# Designing a minibinder against an MpsC domain protein

The target is the Na+-translocating membrane potential-generating system MpsC domain-containing protein from Peptoniphilus.

Target sequence: MNSIIKKEEIKAREISDELMYYFFSENIHTFSIYVTFYEDHFIISARGKTKTPPKSVDDLMFIMNSKRMSEVEDYYDGILGFGHTGSDYNILGTLIDEASVTFEDEILNFVIRRNF

Starting binder: MEELTREEIEEKIREAFEEDPDYLQVIVFMIVGRSFRAKRFRVKLGMTVEELIEEVREFMDSSSASGLKYYLNISRN

All structures and effects on binding here are a model's predictions, presumably sensible but not measured.

## The second strand and its neighbours

What happens on changing the binder's alanine 38 to proline and tyrosine 71 to glutamate? Ala38, on the second strand, shares a backbone hydrogen bond with target Ala99; Tyr71, on the third, rests against target Met61.

Prediction: The pair is expected to hurt badly, leaving no reliable placement on the target. Proline lacks a backbone NH and may disrupt strand pairing, while glutamate probably suits a greasy methionine poorly. Either could be responsible.

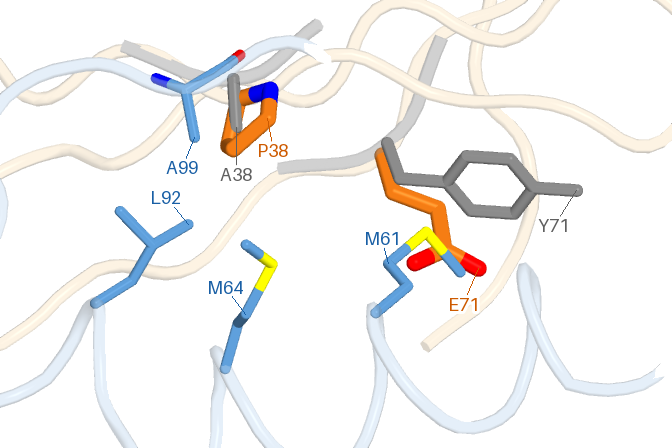
Alanine 38 to proline and tyrosine 71 to glutamate, overlaid on the earlier pose, with old side chains gray, new ones orange and target residues, including Met61 and Ala99, blue. In every panel, a dashed line is a polar contact in that particular model; the text goes by what most predictions agree on, which may be fewer bonds.

What about alanine 38 to valine with arginine 40 to tyrosine? Ala38 pairs with target Ala99. Further along the strand, Arg40 touches target Gly93, hydrogen-bonds to the backbones of Ile96 and Asp97, and forms a salt bridge with Asp97.

Prediction: This is a poorer predicted binder than the starting design, and its position is uncertain. Losing the salt bridge is a plausible cause, though valine's share cannot be separated.

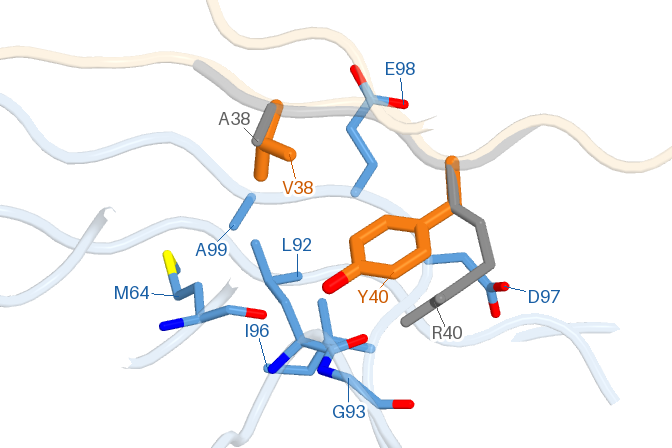
Arginine 40 to tyrosine and alanine 38 to valine, near target Asp97 and Ala99.

How does lysine 39 to leucine fare alone? The binder's Lys39 lies against target Glu98.

Prediction: Modelled binding suffers greatly, and no convincing complex emerges. Leucine probably makes an unsuitable neighbour for the acidic glutamate.

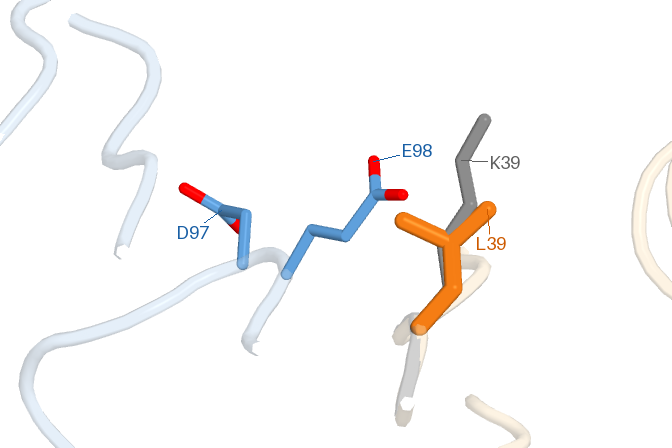
Lysine 39 to leucine, beside target Asp97 and Glu98.

What follows from serine 35 to tyrosine? Ser35, early in the binder's second strand, touches target Thr102.

Prediction: The change is expected to hurt severely. No new contacts can be trusted, but the aromatic ring may be too bulky here.

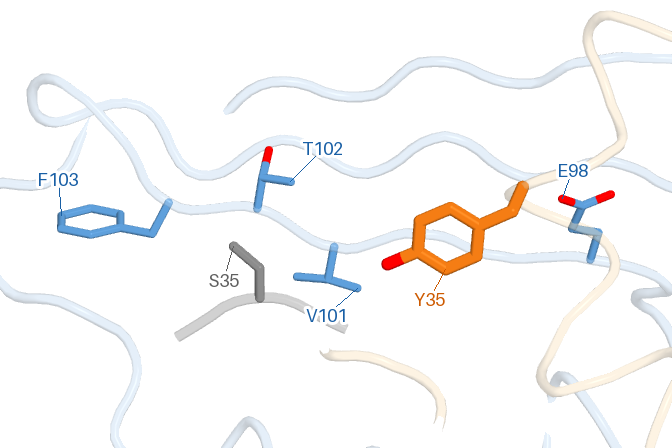
Serine 35 to tyrosine, beside target Thr102 and Phe103.

What if a step combines arginine 34 to leucine with lysine 39 to arginine? Arg34, in the loop before the second strand, meets target Pro53 and Phe103, while Lys39 meets target Glu98.

Prediction: The result is a much poorer predicted binder, without a dependable docking position. Position 39 keeps its charge and leucine could suit nonpolar partners, so the old contacts offer no clear explanation.

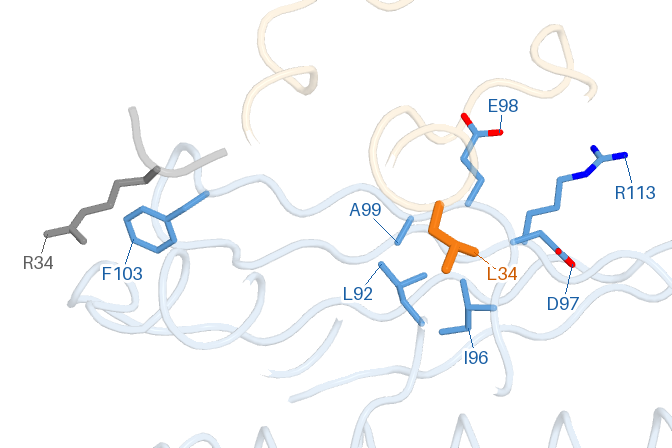
Arginine 34 to leucine, shown with target residues including Phe103.

How do arginine 40 to leucine and asparagine 73 to tyrosine work together? Arg40 holds the target around Gly93, Ile96 and Asp97; Asn73, on the third strand, only grazes target Asn65.

Prediction: Together they are expected to hurt a great deal, and the complex becomes uncertain. Leucine's side chain cannot replace arginine's polar bonds, which may matter, as may the added bulk at 73.

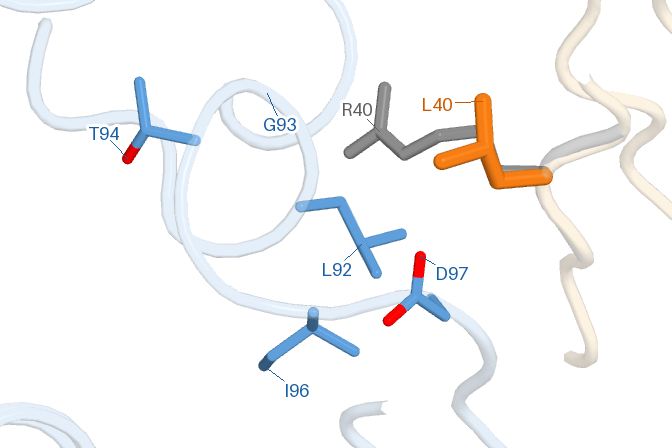
Arginine 40 to leucine, near target Gly93, Ile96 and Asp97.

What comes of serine 35 to asparagine with arginine 40 to lysine? Ser35 touches target Thr102, and Arg40 engages target Gly93, Ile96 and Asp97.

Prediction: This is a better predicted binder and becomes the best design so far, carrying both changes forward. Asn35 keeps the Thr102 contact and adds a hydrogen bond to the backbone of target Phe103. Lys40 loses the salt bridge and the Ile96 bond, but keeps backbone pairing with Asp97 and bonds to the backbone of Gly93. Both side chains plausibly suit exposed target backbone, though neither can be credited alone.

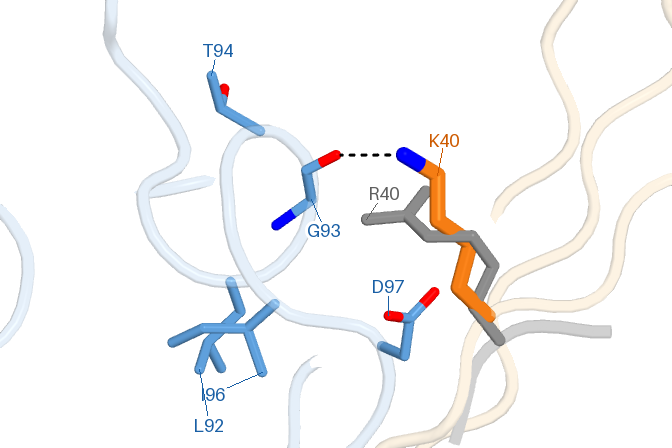
Arginine 40 to lysine, near target Gly93, Ile96 and Asp97.

## The hydrophobic patch and the strand edge

What is the effect of phenylalanine 29 to leucine plus phenylalanine 59 to leucine? Phe29, on the binder's first strand, leans on target Met61; Phe59, in its second helix, just brushes target Glu98.

Prediction: Expected binding falls far below that of the best design so far, with no trustworthy placement. The smaller side chains may cover Met61 less well or loosen the binder's own fold.

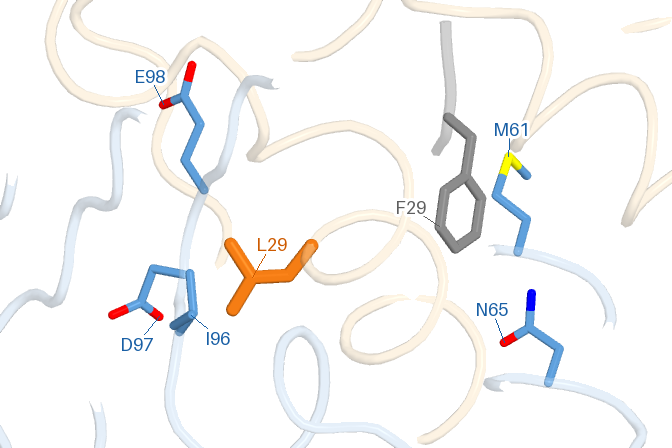
Phenylalanine 29 to leucine, with target Met61 and Asn65.

And asparagine 35 to valine with arginine 37 to tryptophan? Asn35 contacts target Thr102 and Phe103. Arg37, on the same strand, touches target Ser100 and forms a salt bridge with Glu98.

Prediction: This step is expected to hurt heavily, and the binder finds no clear seat. Valine cannot make asparagine's side-chain hydrogen bond, nor tryptophan a salt bridge, so both losses may contribute.

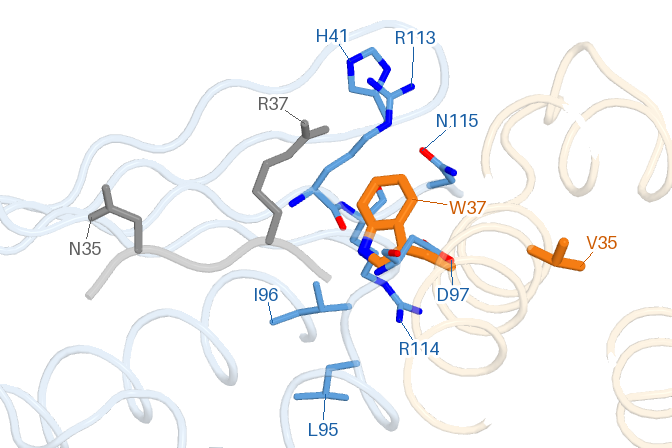
Arginine 37 to tryptophan and asparagine 35 to valine, with target residues including Asp97 and Arg113.

What does arginine 34 to tyrosine do by itself? In the best design so far, this loop arginine touches target Pro53.

Prediction: It gives a far poorer predicted binder whose contacts cannot be reliably assigned. A ring could in principle stack on proline, so the cause is unclear; loop shape is one possibility.

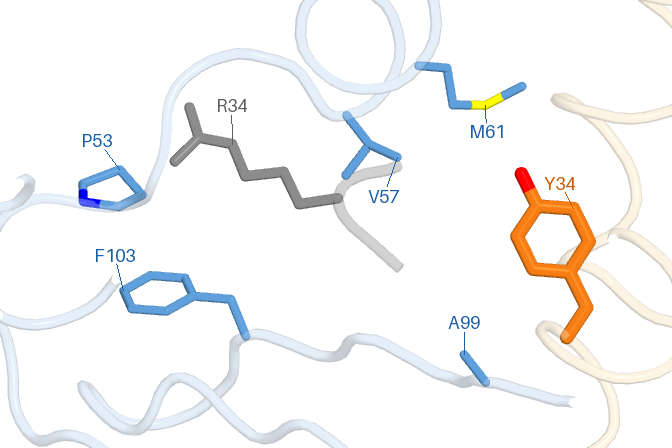
Arginine 34 to tyrosine, with target Pro53, Val57 and Phe103.

How does the binder respond to phenylalanine 36 to tyrosine and lysine 39 to glutamate? Phe36 nestles against target Val57 and Val101 and pairs with the latter's backbone. Lys39 adjoins target Glu98.

Prediction: A large loss of binding is expected, with no settled arrangement. The step may push a hydroxyl into a nonpolar site, set up repulsion with Glu98, or both.

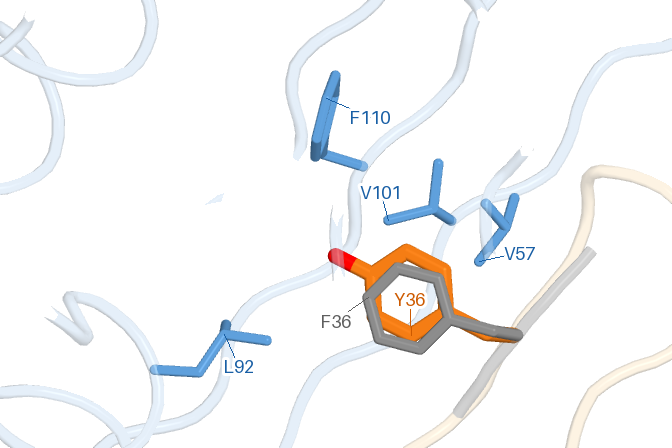
Phenylalanine 36 to tyrosine, near target Val57 and Val101.

What about arginine 42 to phenylalanine? Arg42, late in the second strand, now makes only glancing contact with target Asp97.

Prediction: This single change is expected to hurt sharply, leaving the binder's position in doubt. So faint a contact hardly explains that, although positive charge may help near acidic residues even at a distance.

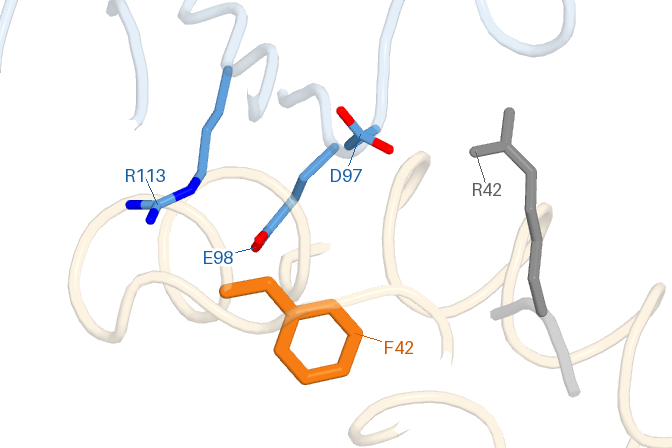
Arginine 42 to phenylalanine, with target Asp97, Glu98 and Arg113.

What happens when alanine 38 to proline accompanies lysine 39 to arginine? Ala38 bonds to the backbone of target Ala99, and Lys39 rests on target Glu98.

Prediction: The variant is a much poorer predicted binder, lacking a credible complex. Proline could again interrupt strand pairing, but neither change is tested alone.

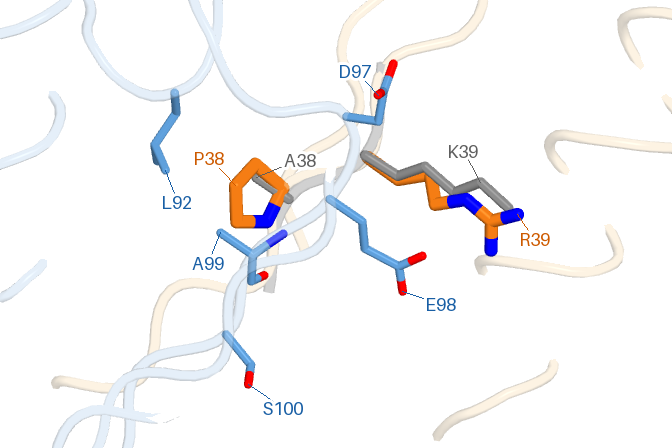
Alanine 38 to proline and lysine 39 to arginine, near target Glu98 and Ala99.

## The loop and the middle of the second strand

Where do arginine 34 to aspartate and alanine 38 to glutamate lead? Arg34 touches target Pro53, while Ala38 pairs with target Ala99.

Prediction: They are expected to hurt greatly, and no placement is convincing. The added negative charge may be unwelcome along a target strand bearing Asp97 and Glu98.

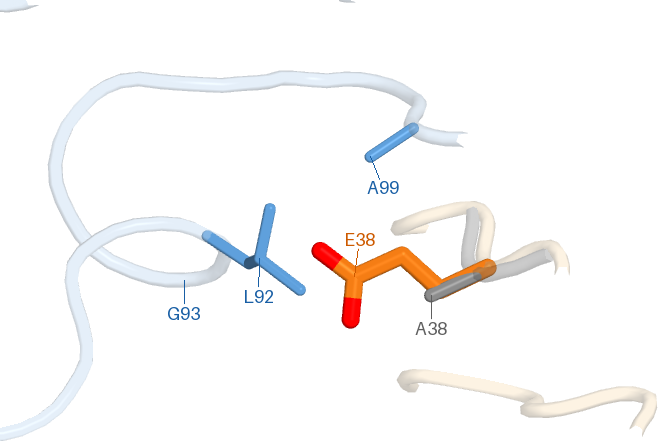
Alanine 38 to glutamate, near target Leu92, Gly93 and Ala99.

How about isoleucine 31 to valine with arginine 34 to proline? Ile31, on the first strand, lies against target Val57 and Met61, and Arg34 against target Pro53.

Prediction: The pair is expected to help, and both changes join the best design so far. Val31 touches Val57 but not Met61, and Pro34 meets target Phe103 instead of Pro53. These contacts do not obviously explain the gain. Proline may steady the turn between strands, though its effect is not isolated from valine's.

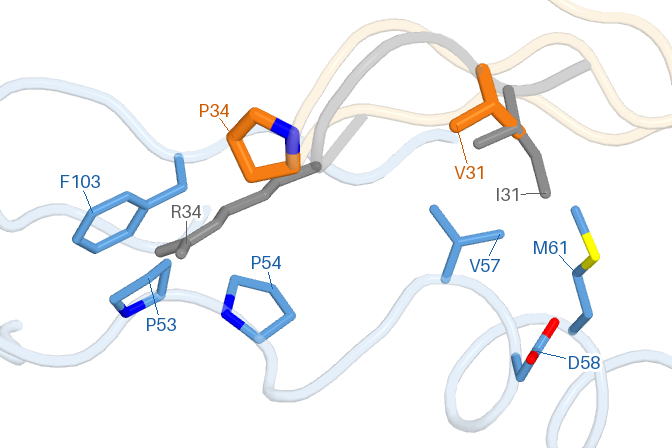
Arginine 34 to proline and isoleucine 31 to valine, with target Pro53, Val57, Met61 and Phe103.

What does alanine 38 to leucine bring? Ala38 now touches target Met64 as well as pairing with Ala99.

Prediction: This makes a far better predicted binder, and the change is kept. Leu38 retains the backbone bond and presses against target Met64, Glu98 and Ala99, probably filling space that alanine leaves empty.

The wider interface shifts too. Binder Gln25 gains contact with target Lys67 and a hydrogen bond to the backbone of Arg68, while binder Ile27 reaches target Ser66. In exchange, binder Val31 leaves Val57, Pro34 leaves Phe103, and Arg37 loses its salt bridge with Glu98.

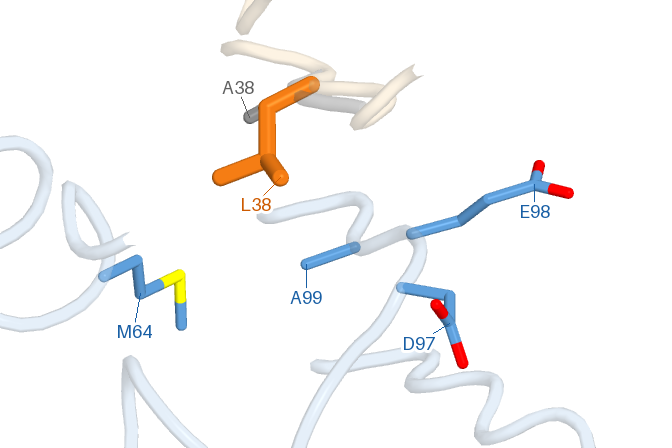
Alanine 38 to leucine, with target Met64, Glu98 and Ala99.

## The target loop around Lys67

What results from glutamine 25 to aspartate and arginine 76 to valine? Gln25, on the first strand, touches target Lys67 and bonds to the backbone of Arg68. Arg76, in the binder's tail, hydrogen-bonds through its own backbone to Lys67.

Prediction: Computed binding is essentially unchanged, and neither change is kept. Asp25 still touches Lys67 but loses the hydrogen bond, Val76 has no consistent target contact, and binder Arg42 parts from target Arg68. Attraction between aspartate and Lys67 might offset these losses, or the contacts may matter little.

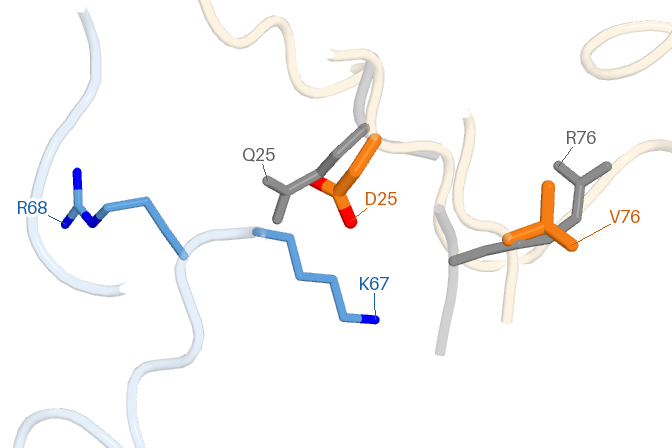
Glutamine 25 to aspartate and arginine 76 to valine, beside target Lys67 and Arg68.

## The whole interface

The best design overall combines isoleucine 31 to valine, arginine 34 to proline, serine 35 to asparagine, alanine 38 to leucine and arginine 40 to lysine. It is a far better predicted binder than the start, with a confidently modelled interface.

Final binder: MEELTREEIEEKIREAFEEDPDYLQVIVFMVVGPNFRLKKFRVKLGMTVEELIEEVREFMDSSSASGLKYYLNISRN

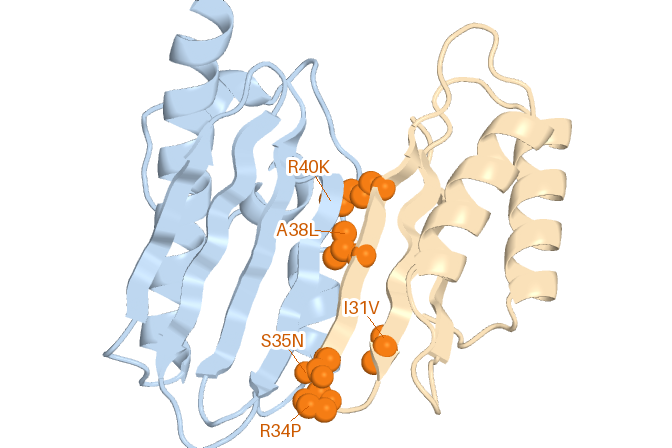
The final complex, with the target pale blue, the binder pale orange and side chains that differ from the start as orange spheres.

The predictions favor a binder strand whose positions 36, 38 and 40 pair with the backbone of target Val101, Ala99 and Asp97. Hydrophobic side chains cover the adjacent target helix: Phe36 spans Val57, Leu60, Met61 and Met64, while binder Met1, Phe29, Val31 and Tyr71 gather on Met61. Leucine at 38, reaching Met64, is the only gain traced to a single change.

Around this core, the favored binder has asparagine at 35 and lysine at 40 bonding to target backbone, lysine at 39 beside Glu98 and arginine at 42 beside Asp97. Proline suits loop position 34, at least alongside Val31.

The predictions argue most directly against tyrosine at 34 or 35, leucine at 39 and phenylalanine at 42. Paired changes suggest, less firmly, avoiding proline or glutamate at 38, tyrosine at 36, a smaller residue at 29, and loss of the positive charge at 37 or 40.